Design review of a minibinder against a bacterial FecR domain-containing protein

The target is a bacterial FecR protein domain-containing protein, or possibly one domain of it.

Target sequence: MIRGSGEVLVNGKLVSAEQLSSGDSLLVSNASTLSTSSDGSAVFLVGQDAFWLRKNSKVVLNPAIEKNIISGLQLFSGAILSVFAKGNRLLRTPTALIGIKGTGAYLEFD

Starting binder, the initial lead: MKLMKEAKKILNKIAKRLREEAKKRGYKIKQIIIHIDDDGKVYAEFTTDENPEEIFEIYLEILKEENN

This is the structural model for those sequences.
């Protein structure tokens, strides 16, 4: 499930304005790449984890072995807010590697 | 998403505090990392272009007041 505005790409494919406004029809897999333009933003779910991808952002989700669970993510630019269900996650930026065992994280990289 | 909305409110408080600390020191932020552990404690840090190897950490306990 994904909601948002502006230009949002999932795995290189533009998410239509109808899909962004409805919030129902696009699955975001635990191995997706997402990006947003200067007018883009997205809130999306992977399993029980929730994410807010701000404008001008690019993120790659790293899958766990379990279906619909991520083991972590890599933020290449912009910002992402994550709210995780349970478990440990490994988060990356170009200059940092962070292991977390909490329920949420915000990353920003300029 | 009710939980995401609450997380955004907490983010705004913390990000404002981090940007105030950076401005006080005359730095430009290159990276922000904020995470919330499973007991609700907040850990926040930033790095700068001026000193990219130096990490400025801010420990914030404000989340206990918002659990009610």

All structures and outcomes here are computational predictions, and no assay stands behind them.

The first mutant is M4Q/R19I/I32M. On the binder's first helix, M4 rests on the target's A50, F51, W52, L81 and V83, while R19 forms a salt bridge with target E108 near the like charge of R54. On the first strand, I32 packs against target Y106 and E108 and hydrogen-bonds to the E108 backbone. Where these swaps are made, predicted affinity drops sharply. No reliable complex emerges, so the lost packing and salt bridge are only possible causes.

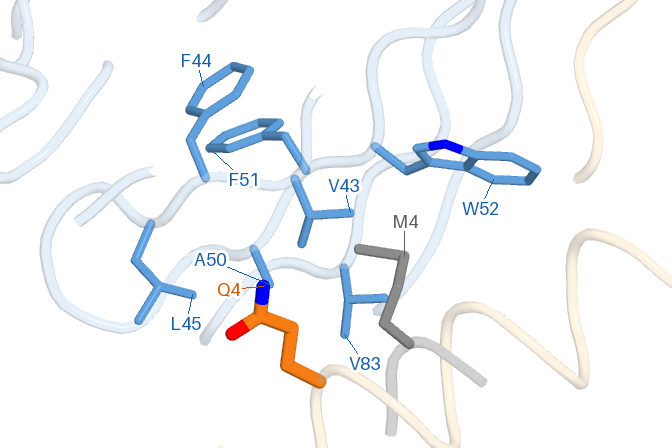
M4Q near target F51, W52 and V83, with the old side chain gray, the new one orange and target residues blue. Throughout, dashed lines are the polar contacts of just the one model drawn; some don't hold up in repeat predictions, and the text doesn't count them.

L11N/I33V/D38N alters helix residue L11, which lies on the target's W52 and Y106, strand residue I33, which lies on its I98 and L107, and loop residue D38, which grazes its K101 to T103. The mutant is classified as strongly affinity-reducing in prediction. Its placement is uncertain, though putting a polar amide against two aromatic rings at binder position 11 is a plausible cost.

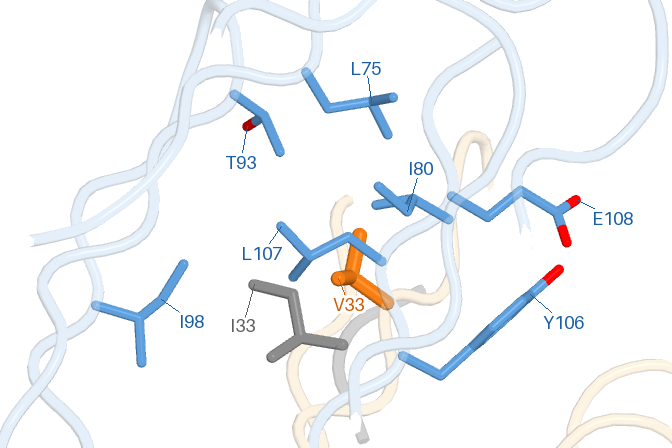
I33V near target I98 and L107.

K8W/L11I/I32Y changes the binder's K8, a helix residue touching target W52, along with L11 and I32, which both touch target Y106. In this variant, the modelled bond with the target is far weaker than in the current lead. No dependable binding mode is found. The two large rings may not fit, but no swap is tested separately.

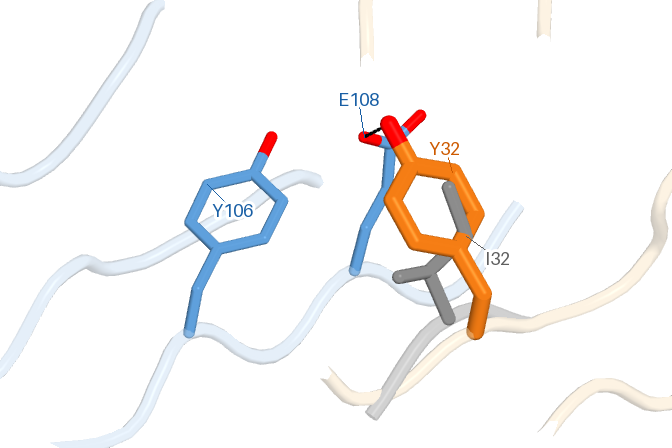
I32Y beside target Y106 and E108.

M4Y/K8L/D37Y replaces the binder's M4 and K8, both on target W52, and its strand residue D37, which brushes target G102 and T103. If tested, it is predicted to come out behind the current lead. Y4 keeps only W52 of methionine's partners, L8 has no lasting contact, and Y37 rests on target G102. Binder H35 also loses target A105. The new bulk seems to buy less packing than it gives up.

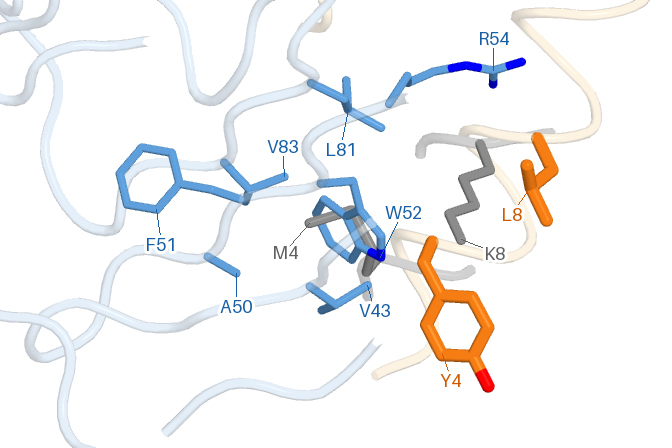
M4Y and K8L near target W52, L81 and V83.

M4K alone puts a lysine where the binder's methionine meets the hydrophobic patch around target W52 and V83. The variant's predicted affinity increases. K4 keeps V83 and hydrogen-bonds to the backbone of target Q48. Binder M1 and L3 lose contacts, while L11 gains target G104 and A105, and A15 gains Y106. Lysine offers a greasy stem and a donor at its tip, which probably helps reseat the helix. This mutant becomes the lead.

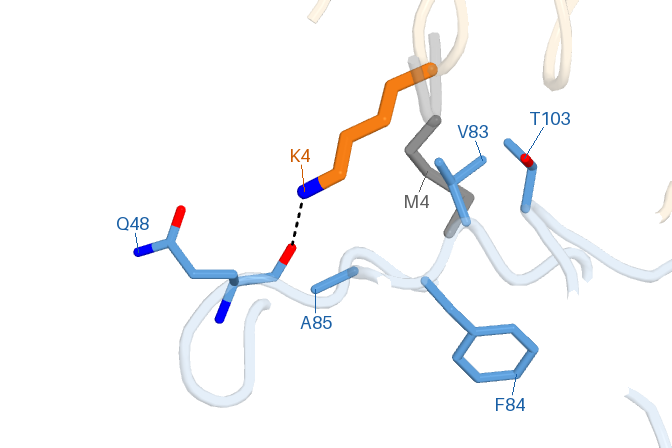
M4K near target Q48, V83 and F84.

A15P changes the binder's helix alanine that now sits on target Y106. With it installed, the design is expected to be a much inferior binder. P15 still touches Y106 and binder R19 packs on target E108, but K4 loses its bond to target Q48 and I34 loses its packing on Y106. Proline lacks a backbone NH and may distort the helix in this setting.

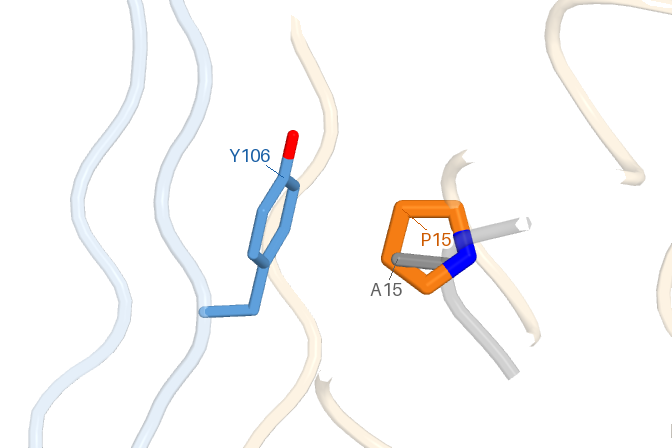
A15P beside target Y106.

K8V/L11F/I34L starts from binder K8 on the target's W52 and L81, L11 on its L81 and G104 to Y106, and I34, which pairs with and packs on its Y106. Where these swaps are made, computed affinity falls steeply. All three new residues keep the same partners, yet binder K4 loses its bond to target Q48 and D38 lets go of target K101. Altered side-chain shapes may shift the binder enough to break these outlying links.

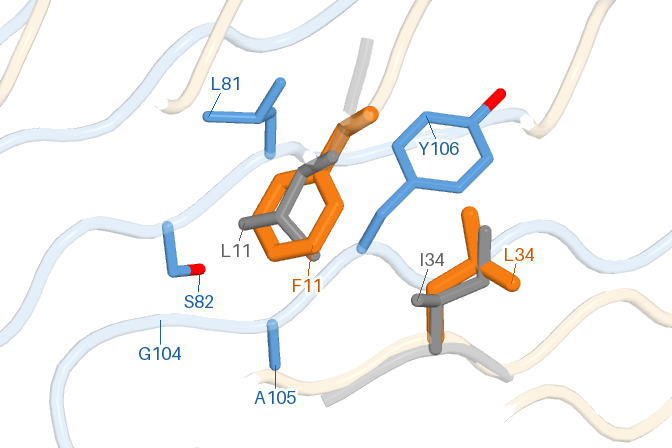
L11F and I34L near target L81, A105 and Y106.

K2E/K4L/Q31E involves the binder's K2, a loop residue with no regular partner, K4, which holds target Q48 and V83, and strand residue Q31, which hydrogen-bonds to target T93 and T95 and packs on T93 and F109. Its predicted classification is strongly affinity-reducing. No trustworthy complex is obtained. Leucine cannot make lysine's side-chain hydrogen bond, though either glutamate could also be responsible.

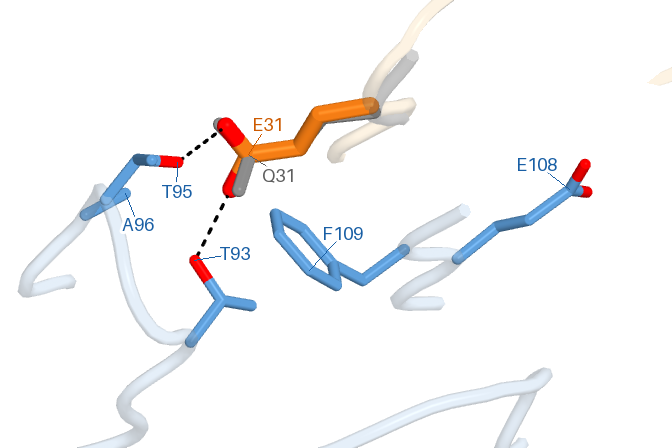
Q31E near target T93, T95 and F109.

D37I alone replaces a binder aspartate that only skims target K101 to T103. In this variant, the predicted bond with the target is much weaker than in the current lead. The binder has no convincing placement, and the old residue's faint contacts do not explain so large a change.

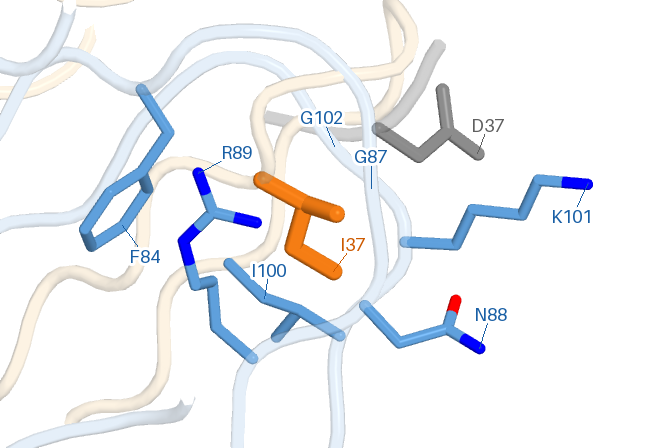
D37I near target I100, K101 and G102.

Q31A trims the binder glutamine that bonds to target T93 and T95 and lies on F109. If tested, it should by prediction land far behind the current lead. The complex is no longer reliably modelled. Alanine cannot supply the two side-chain hydrogen bonds, on which this lead may depend.

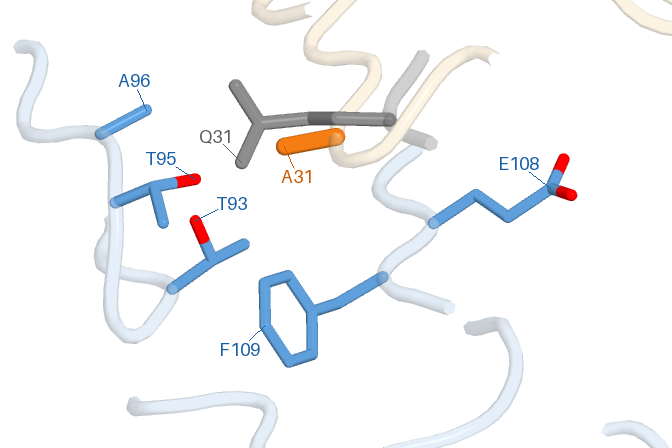
Q31A near target T93, T95 and F109.

Q31E alone keeps the shape of the same binder residue, between target T93, T95 and F109, while adding a negative charge. The variant's predicted affinity decreases greatly. Its docking is also uncertain. This lead appears sensitive at position 31, and this swap could by itself account for the result of K2E/K4L/Q31E.

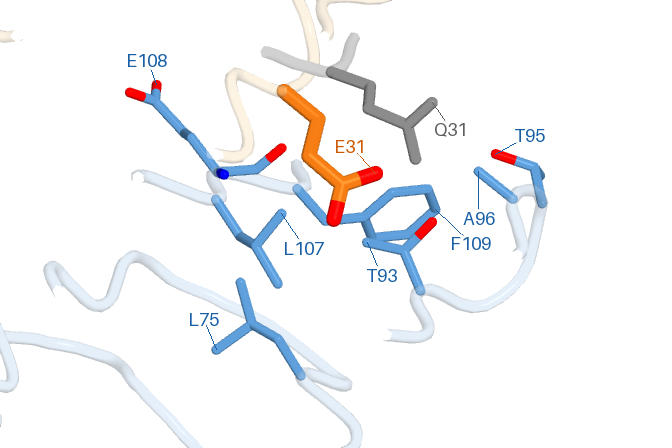
Q31E beside target T93, T95 and E108.

K8E/N12Q/I32N changes binder K8 on target W52 and L81, its helix neighbor N12 on L81, and I32 on target Y106 and E108. With these installed, the design is predicted to be a far inferior binder. No credible arrangement is found. Taking hydrophobic cover from Y106 is one possible cause, and the charge reversal is another.

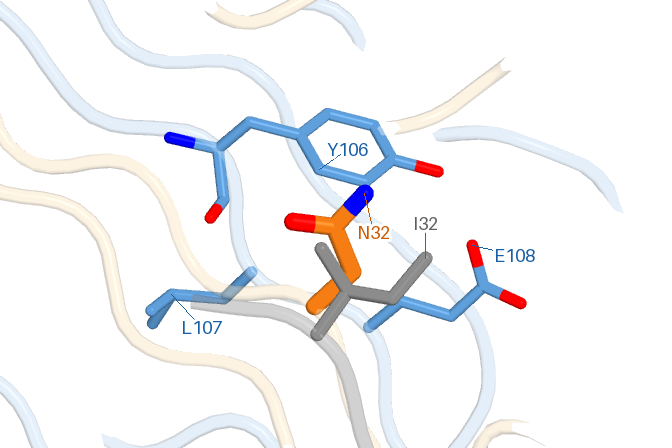
I32N near target Y106, L107 and E108.

K8A/H35W/E45R alters binder K8, again on target W52 and L81, H35, which lies on target I100 and A105, and E45, a second-strand residue without a steady partner. Where these swaps are made, predicted affinity climbs. A8 keeps W52, W35 adds target I98 to histidine's contacts, and R45 reaches I98 too. Binder N12 gains a hydrogen bond to target R54, while L11 and I34 stop packing on Y106. Better cover of the hydrophobic I98 and I100 is a likely reason, although no swap is isolated. All three enter the lead.

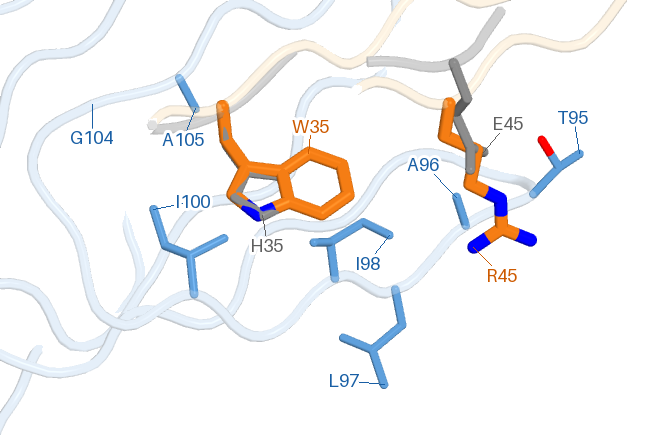
H35W and E45R near target I98, I100 and A105.

N51G changes a binder loop residue that has no consistent contact with the target. The mutant is classified as affinity-reducing in prediction. G51 makes no steady contact either, but binder R45 slips off target I98. Glycine may loosen the loop following the second strand.

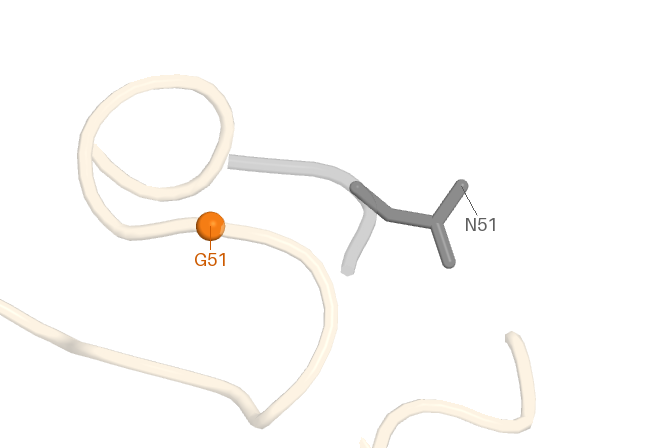
N51G, with no target residue close enough to be drawn.

L3S/A15P/Q31A combines a swap at binder L3, now without a stable partner, with swaps at A15, on target Y106, and Q31, on target T93, T95 and F109. In this variant, the modelled bond with the target is stronger than in the current lead. S3 grazes target T103, P15 rests on Y106, and A31 keeps only F109. Binder L11 regains Y106, and R19 adds a salt bridge to target D110. A15P and Q31A were each very costly alone in an earlier lead, so their effects seem to depend on the surrounding sequence, in ways the contacts do not settle. All three are carried forward.

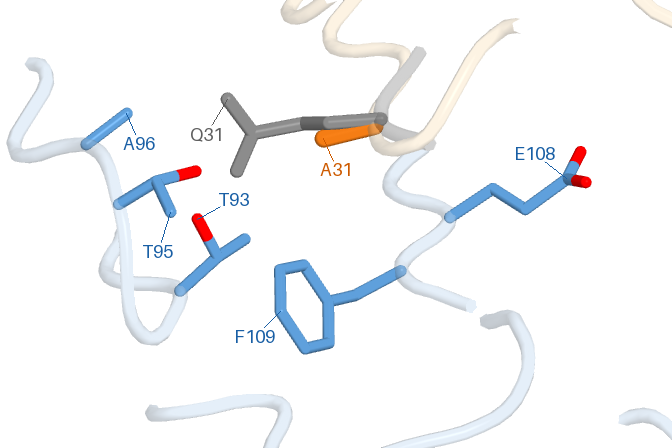
Q31A with target T93, T95 and F109.

A31E replaces the binder alanine resting on target F109. If tested, it is predicted to come out about level with the current lead. E31 hydrogen-bonds to target T93 and T95 and packs on T95 and F109. The cost of partly burying a charge may offset those bonds, or this lead may simply not need them. Glutamate is tolerated here as it was not before, but the lead keeps alanine.

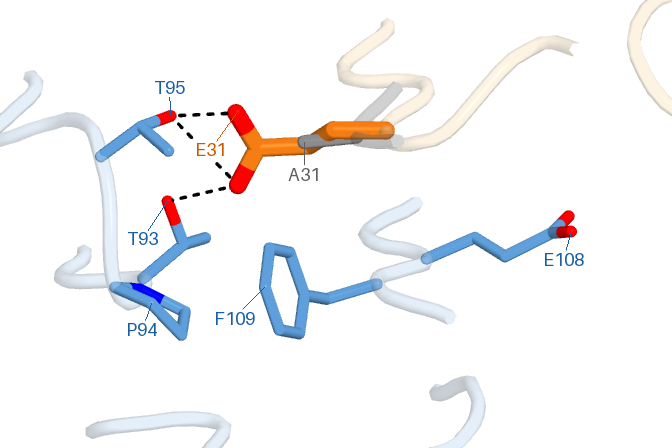
A31E near target T93, T95 and F109.

R19Q changes the binder arginine that forms salt bridges with target E108 and D110. The variant's predicted affinity increases. Q19 makes a hydrogen bond to E108 in their place. Exposed salt bridges often contribute little, and a shorter, neutral donor may suit this spot better. The swap joins the lead.

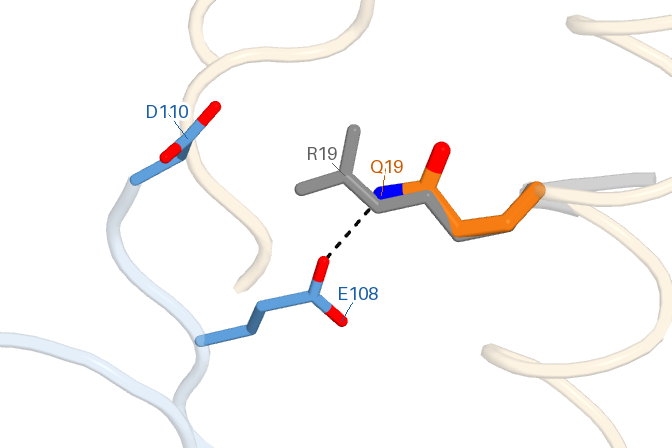
R19Q beside target E108 and D110.

S3D/Q19E/I33V alters binder S3, just touching target T103, Q19, bonded to target E108, and I33, on target I98 and L107. With these installed, the design is expected to be a greatly inferior binder. D3 has no steady contact, V33 keeps both partners with a smaller side chain, and E19 sits close to the like charge of E108. Repulsion is the most visible suspect, though the other swaps may contribute.

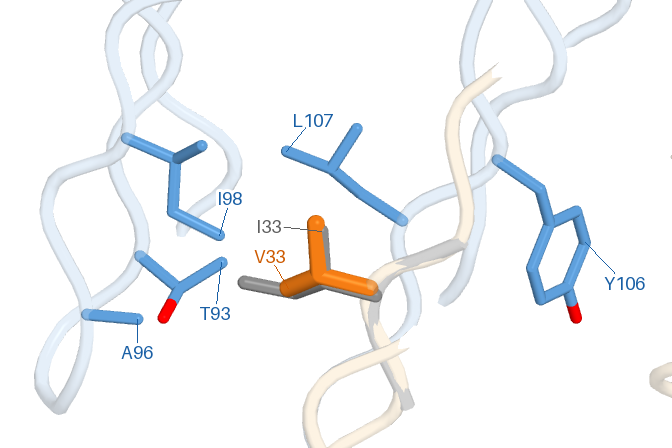
I33V with target I98, Y106 and L107.

L11A/Q19R/I32L changes binder L11, spanning target L81 and G104 to Y106, Q19, bonded to target E108, and I32, on Y106 and E108. Where these swaps are made, predicted affinity falls a long way. A11 loses its hold on the target, L32 keeps only the backbone bond, and R19 restores the E108 salt bridge. Binder A31 and T47 pick up target T93 and T95, respectively, but K4 leaves target Q48 and V83, and A7 leaves T103. Removing leucine's bulk probably unseats the helix, and returning to arginine undoes an earlier gain.

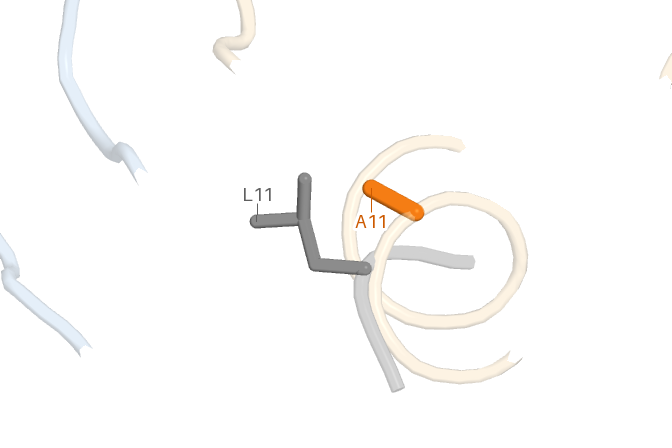
L11A, with no target residue near enough to be shown.

The best design is the lead that took up R19Q, carrying L3S/M4K/K8A/A15P/R19Q/Q31A/H35W/E45R. It is predicted to bind far better than the starting design, with a confidently modelled interface.

Final binder: MKSKKEAAKILNKIPKRLQEEAKKRGYKIKAIIIWIDDDGKVYARFTTDENPEEIFEIYLEILKEENN

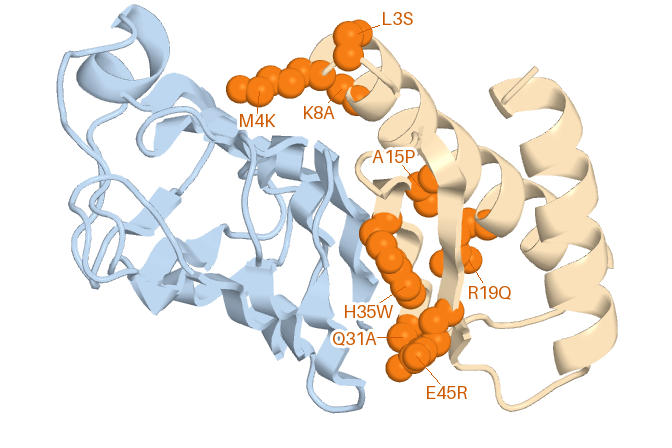
The whole final complex, with the target pale blue, the binder pale orange and side chains that differ from the start as orange spheres.

The predictions favor a binder that extends the target's sheet, with backbone hydrogen bonds from binder K30, I32, I34, I36 and D38 along the target stretch from D110 back to K101. They favor hydrophobic side chains over that stretch: leucine at binder position 11 against target L81 and G104 to Y106, isoleucine at 32 against Y106, isoleucine at 33 against I98 and L107, and tryptophan at 35 over I98, I100 and A105. The evidence for these comes from combined swaps. Single swaps support lysine at binder position 4, reaching the backbone of target Q48, and neutral glutamine at 19, facing target E108. Binder N12 adds a hydrogen bond to target R54.

The predictions disfavor isoleucine at binder position 37 and glycine at 51, even though those sites have little or no contact. Less directly, they disfavor an acid at 19 and changes to the size or shape of L11, I32 and I33. Proline at 15 and alanine or glutamate at 31 are accepted in the later leads and very costly in an earlier one, so they need rechecking in any new background.